The surface that this nanobody covered on eukaryotic translation initiation factor 5A was built from strands and loops, with a stretch of helix at one side. Aliphatic and aromatic side chains lay among lysines and polar groups, offering both nonpolar packing and hydrogen bonds. All structures and effects described here were computed, and none came from a binding experiment.

Target sequence: MSDDEGQFAEGGAQVGSLTYPMQAGALKKGGYICINGRPCKVIDLSVSKTGKHGHAKVSIVALDIFTGNKMEDQAPSTHNVEVPFVKTATYSVLDIQEDREDPSKPAHLSLMDDEGETRDNLDMPPNAELAGQIKEQFDAGKDVLVVVVSAMGIDQILSFKNAAER

Starting nanobody: ELQLVESGGGLVQAGGSLTVSCAASGDNLIGYVVGWSRQAPGKERELVAEILFLGVKNYADTVKGRFTISRDNAKNTLYLQMNSLKPEDTAMYYCAANEDPFSLDFDHWGQGTQVTVSG

Modelled complex:
Amino acid sequence: MSDDEGQFAEGGAQVGSLTYPMQAGALKKGGYICINGRPCKVIDLSVSKTGKHGHAKVSIVALDIFTGNKMEDQAPSTHNVEVPFVKTATYSVLDIQEDREDPSKPAHLSLMDDEGETRDNLDMPPNAELAGQIKEQFDAGKDVLVVVVSAMGIDQILSFKNAAER
Amino acid sequence: ELQLVESGGGLVQAGGSLTVSCAASGDNLIGYVVGWSRQAPGKERELVAEILFLGVKNYADTVKGRFTISRDNAKNTLYLQMNSLKPEDTAMYYCAANEDPFSLDFDHWGQGTQVTVSG
């Protein structure tokens, strides 16, 4: 750790870090946790006391936010777990371009945020049903909004909305 | 504004099957976390089944293996197929949703449809 990067504290975020530490006892259902190097969302927690001193163990059930795989972990409530920084952003779909040279590759998207800035570096989601619904709504001429989730170096579209119905 | 309307409830004999439906209007459900909860008289509302982000399905232990949640995106409709019904499944069944794809709580609710299972 270089002294020139500023300061660190236990339980605080580091500048440029993909995760930050948190005591397991501070986790809440709906919060995030890293398990086996994967960003996960907590879907269930149980806490048990195991001694006279009020020490507690937290049992965690979570889902990988990009794959949906179920992940489990346990930790003493006073021990740190890693929590991913998770960013969500909503974009309008401006264009969907198929890869002419390799049709097996996902289509490439042109997106616009609510400030009018464009983003052209994102592919259709790997979930075929989601990708198909986005394409169908876009081809029908509807205003499609996609929700992009970013965590631990991964950016993916995980849902969409039909803005015309708002 | 998302609106949810349940239908398909009714009286059914124990061991029978029933499907309840939830028609959505005002928004596209595919962007929502969706589910079914139920409330029997004098009891707290309990989660029955839900479809979480990425289509991951979750069921209460009391219905696992007997109930199947599904959605038809073309019809903007959520379903609950209930098989091998028991008298303890008697309850008002509510369709529910949340526009946050990562929410584990619901903030849009239907009015409910009554399912009554007689022995």

Residues are numbered sequentially along each chain, without an antibody scheme. In the binder's CDR1, N28 and I30 lay against target F160. In CDR2, F53, L54 and V56 covered the target segment from L63 to G68. In CDR3, E99 formed a salt bridge with target K161, while F102 and L104 supplied nonpolar contacts. Each step changed the best design so far, called the parent, and was compared with it.

Step 1, G31->P/F102->Y, was a predicted loss. Binder G31 had grazed target S159 and F160, while F102 had nestled among target K41, I65, V149 and L158, with a backbone hydrogen bond to K41. The variant could not be placed reliably. A hydroxyl may have suited that largely nonpolar site poorly, or proline may have strained CDR1.

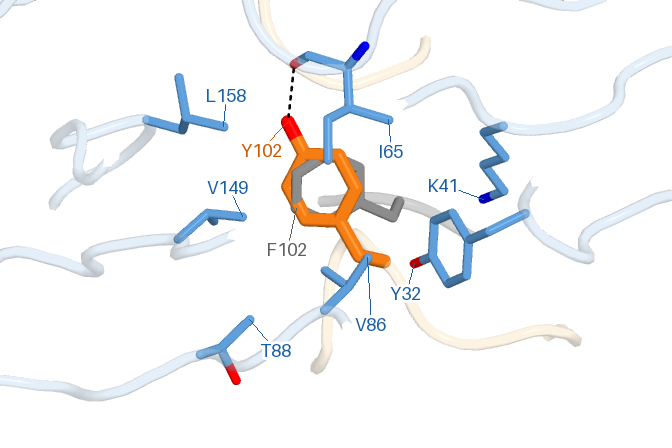
F102->Y is shown near target K41, I65, V149 and L158, with the old side chain gray, the new one orange and target residues blue. Only one of the repeated predictions is pictured each time, with dashes for its possible hydrogen bonds; the text goes by what most predictions agree on, which may be fewer bonds.

In step 2, V56->S/L104->W underperformed in silico. Binder V56 had rested on target L63 and G68, and L104 on target K29 and G30. No dependable arrangement emerged, so the cause could have been serine's smaller nonpolar surface, tryptophan's bulk, or both.

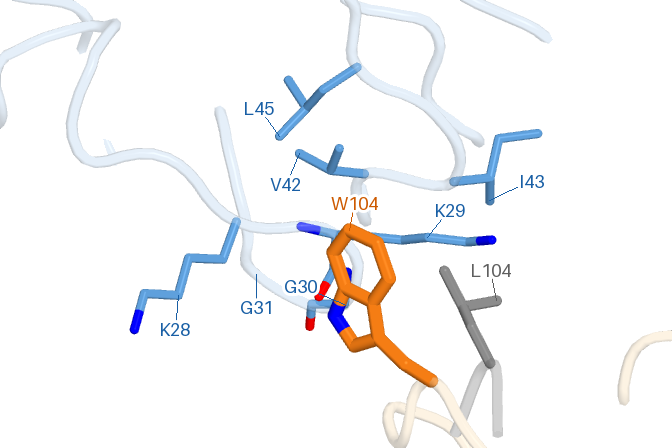
L104->W is overlaid on the parent's pose beside target K29, G30 and I43.

Step 3 introduced G26->A/N28->L, which was predicted to strengthen binding. Binder position 26 made no lasting target contact with either side chain. At position 28, leucine lay against target Q137 in the helix, whereas asparagine had touched F160. That new packing may have helped, although an effect of alanine on the loop could not be excluded. Both changes entered the parent.

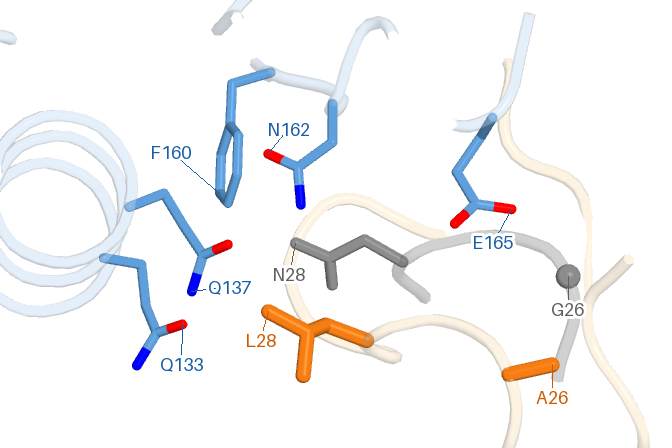
N28->L and G26->A are shown with target Q133, Q137 and F160.

A large predicted loss followed I30->R/L54->N in step 4. Binder I30 had contacted target E129, Q133 and F160, and L54 had covered target F66 and T67. Making both side chains polar plausibly cost nonpolar packing against the two phenylalanines, but the variant's position was too uncertain to confirm this.

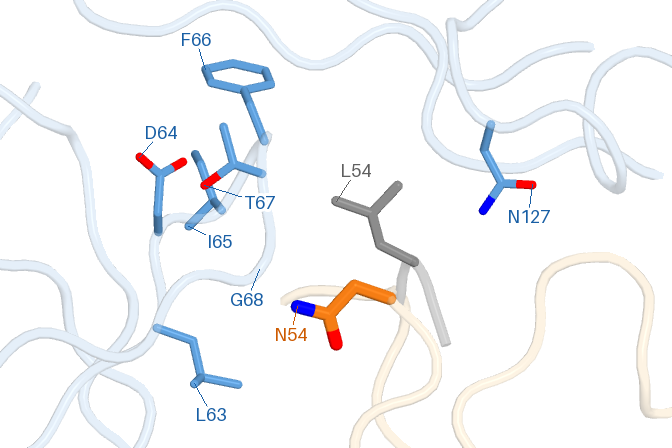
L54->N is shown beside target I65, F66 and T67.

Step 5, P101->D/F102->E, was expected to hurt greatly. Binder P101 had only brushed target S159, but F102 had occupied the patch around target I65, V149 and L158. No credible complex was obtained. Two adjacent carboxylates would be costly to bury there, even with target K41 nearby.

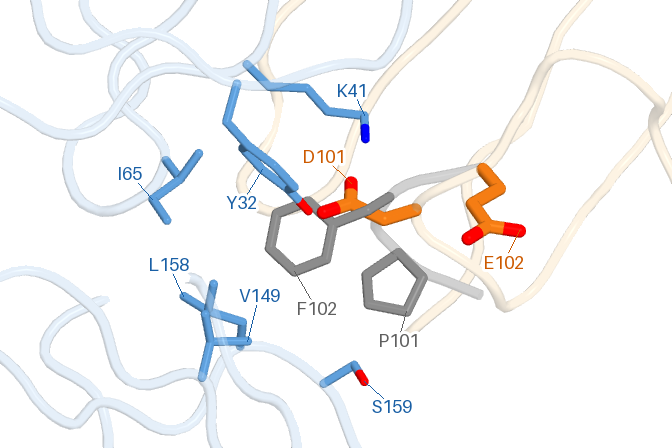
F102->E and P101->D are overlaid on the parent's pose near target K41, I65, L158 and S159.

The pair A26->G/V56->A underperformed in silico in step 6. It restored a flexible glycine at a binder position without steady contacts and shortened the side chain facing target L63 and G68. With no reliable placement, the contacts could not show which change mattered.

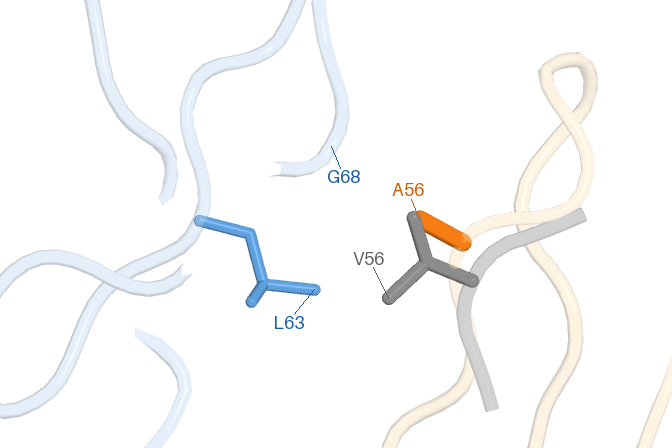
V56->A is shown with target L63 and G68.

In step 7, I30->V/V33->R was predicted to weaken binding sharply, and no trustworthy pose resulted. Valine trimmed one carbon from the binder side chain facing target E129, Q133 and F160. Binder V33 had made no persistent target contact, yet a long, charged arginine was the more drastic substitution and may have disturbed the neighbouring loops.

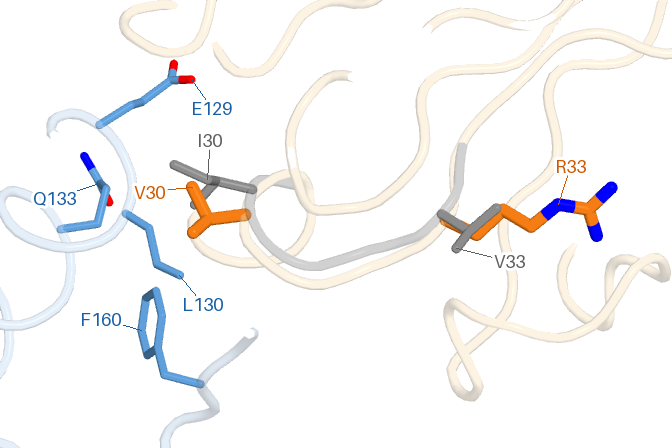
I30->V and V33->R are overlaid on the parent's pose with target E129, Q133 and F160.

Step 8, L28->N/F53->W, brought a large predicted gain. Binder position 28 returned from target Q137 to F160. In the parent, F53 had packed only against target I65, whereas tryptophan lay on K41 and L63 and hydrogen-bonded to the I65 backbone. An indole offers a broad face and an NH donor that phenylalanine lacks, which probably suited this site, although the two changes were not separated. Elsewhere, binder L54 reached target L158, L104 reached I43, and F102 exchanged I65 for V147. This design became the parent.

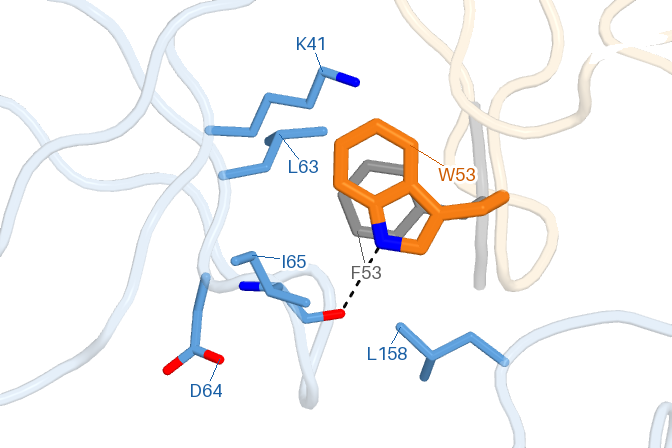
F53->W is shown among target K41, L63 and I65.

Step 9 combined G31->A/L52->K/P101->V/L104->Y and underperformed badly in silico. Binder G31 had skimmed target S159 and F160, and L52 had skimmed I43 and L63. Binder P101 had rested on target S159, and L104 on K29, G30 and I43. Crowding or a charge beside nonpolar residues might have been responsible, but the variant had no dependable pose to examine.

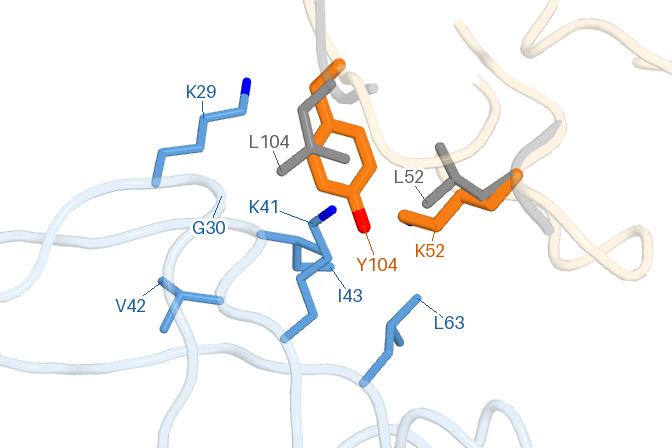
L104->Y and L52->K are overlaid on the parent's pose near target K29, G30, I43 and L63.

P101->N/L104->N, in step 10, was expected to hurt. Binder N101 formed a hydrogen bond with target S159, but N104 kept only target G30, losing K29 and I43. Binder F102 also traded target V147 for packing on K41 and I65. The added hydrogen bond apparently did not repay the loss of leucine's nonpolar contacts.

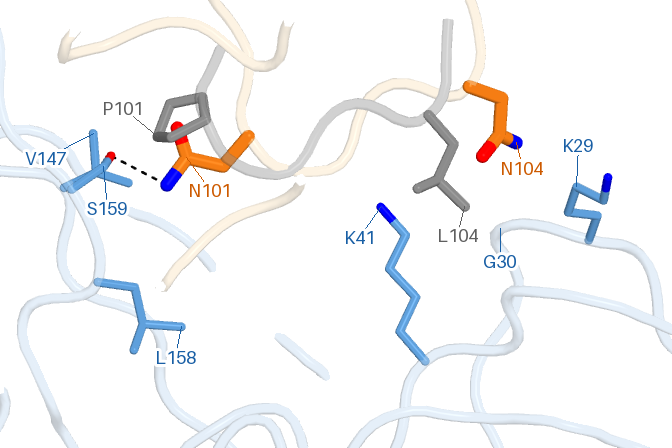
L104->N and P101->N are shown near target K29, G30 and S159, with the parent overlaid on the new pose.

Step 11, N28->T/I30->N, left predicted binding essentially unchanged. Binder T28 gave up target F160 and scarcely reached N162. Binder N30 retained target F160, lost Q133 and gained a hydrogen bond to N162. This part of the site seemed to accept a polar side chain that found a partner. The parent was retained.

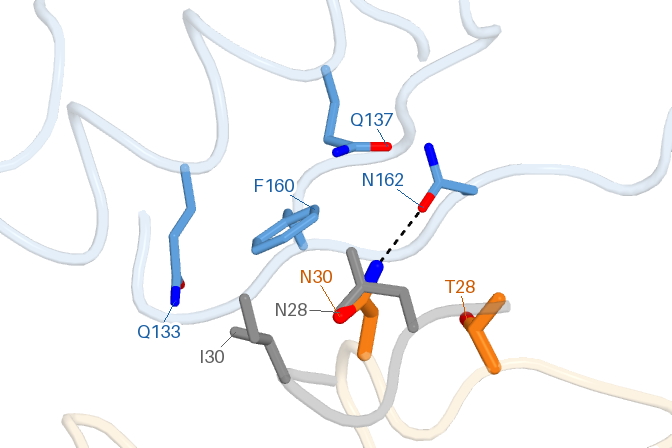
I30->N and N28->T are shown with target Q133, F160 and N162.

In step 12, N28->D/I30->V/L54->Y/N58->Q produced a large predicted loss. Binder N28 and I30 had shared target F160, L54 had fitted among target F66, T67, N127 and L158, and N58 had lacked a steady partner. Tyrosine may have been too bulky, or aspartate unwelcome beside an aromatic ring, but the complex was too uncertain to assign a cause.

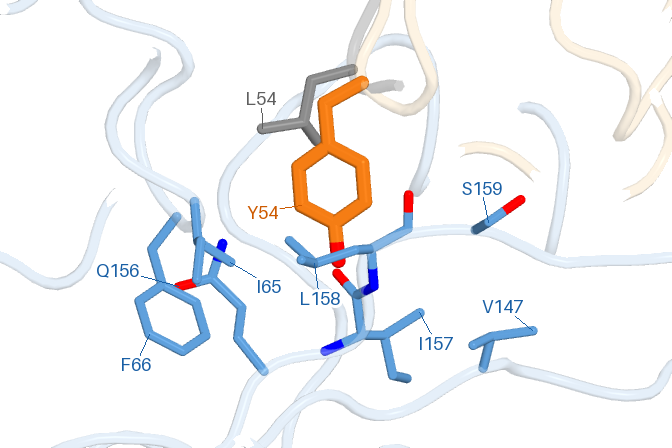
L54->Y is overlaid on the parent's pose near target F66, V147 and L158.

I30->D/L104->K, in step 13, was predicted to weaken binding severely. Binder D30 only grazed target F160 and K161, where isoleucine had packed against Q133 and F160. Binder K104 held target G30 but lost K29 and I43. The nanobody shifted, separating its L54, P101 and F102 from target T67, S159 and V147, respectively. Charged groups appeared to be poor substitutes for this pair of nonpolar side chains.

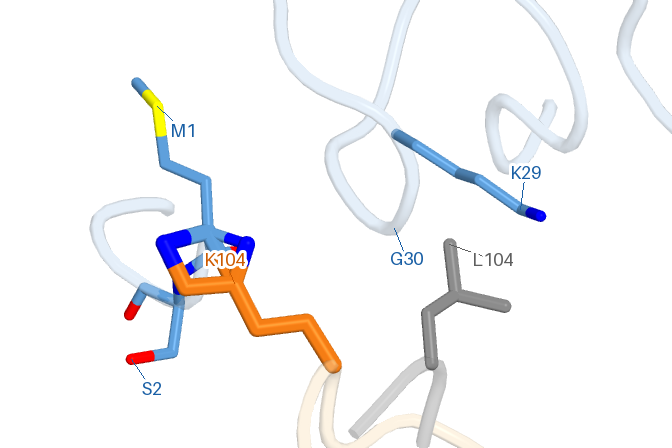
L104->K is shown near target K29 and G30, with the parent overlaid on the new pose.

Step 14, I30->V/V33->Y/V56->A/K57->T, outperformed the parent in silico. Binder V30 preserved the contacts with target Q133 and F160, and A56 kept L63 while releasing G68. Binder Y33 had no steady target contact, and T57 just brushed target K70. The new packing came from unchanged residues, as binder L52 settled on target I43 and L63, and N58 on I43. This suggested a subtle reseating of CDR2. Both V30 and A56 had appeared in losing combinations, so their effects either depended on context or were outweighed by accompanying changes. All four changes were carried forward.

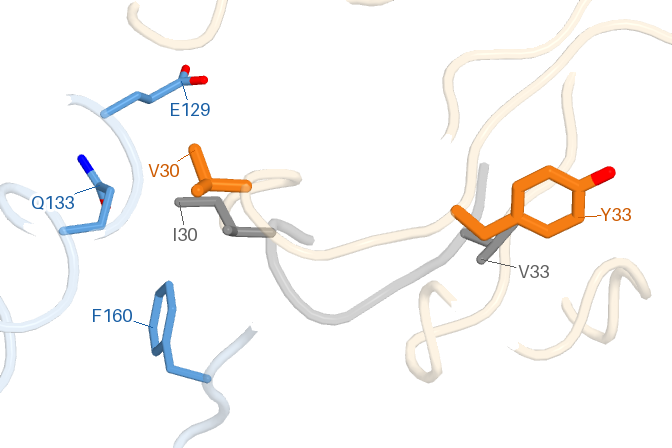
I30->V and V33->Y are shown with target E129, Q133 and F160.

In step 15, the reversions V30->I/W53->F were expected to hurt substantially. Binder I30 met target E129 and L130 instead of Q133 and F160. Binder F53 touched target L158, giving up tryptophan's packing on K41, L63 and I65 and its backbone hydrogen bond. Binder L54 lost target N127 and L158, and N58 lost its hydrogen bond to K70. New contacts from binder D27, N28 and F102 did not compensate. Since isoleucine had served in earlier parents, removal of the indole was the likelier cause.

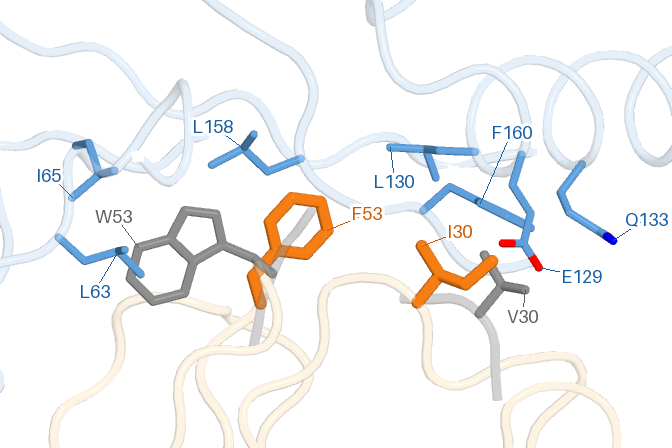
W53->F and V30->I are shown with target L63, I65, E129, L130 and L158.

The best design came from step 14. It carried G26->A/I30->V/V33->Y/F53->W/V56->A/K57->T, far outperformed the starting nanobody in silico, and had a confidently modelled interface.

Final nanobody: ELQLVESGGGLVQAGGSLTVSCAASADNLVGYYVGWSRQAPGKERELVAEILWLGATNYADTVKGRFTISRDNAKNTLYLQMNSLKPEDTAMYYCAANEDPFSLDFDHWGQGTQVTVSG

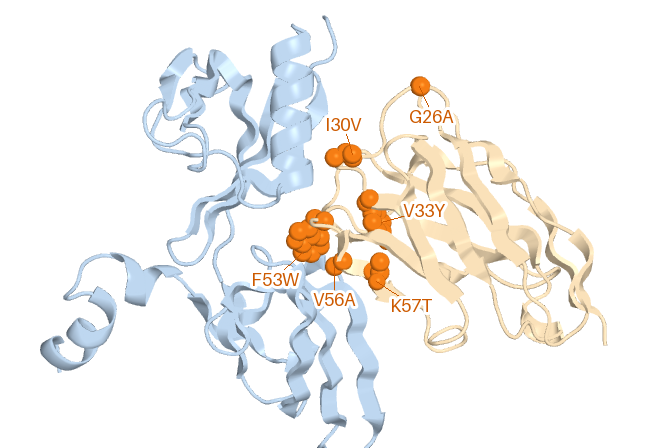
The whole final complex is shown with the target pale blue, the binder pale orange and side chains that differ from the start as orange spheres.

The predictions favored a nonpolar interface supported by a few hydrogen bonds. Its centre was tryptophan at binder position 53, covering target K41, L63 and I65 and bonding to the I65 backbone, together with phenylalanine at 102 against target V149 and L158. Around these, the preferred binder had leucines at 52, 54 and 104, facing the target's I43 and L63, its F66 loop, and its K29 and I43, respectively. A modest uncharged side chain at binder position 30 suited target F160, while binder N58 and framework N73 hydrogen-bonded to target K70 and E129. Although changes were always tested in groups, the predictions argued against charges at binder positions 30, 52, 102 and 104, and against polar or bulky aromatic replacements for the leucines at 54 and 104.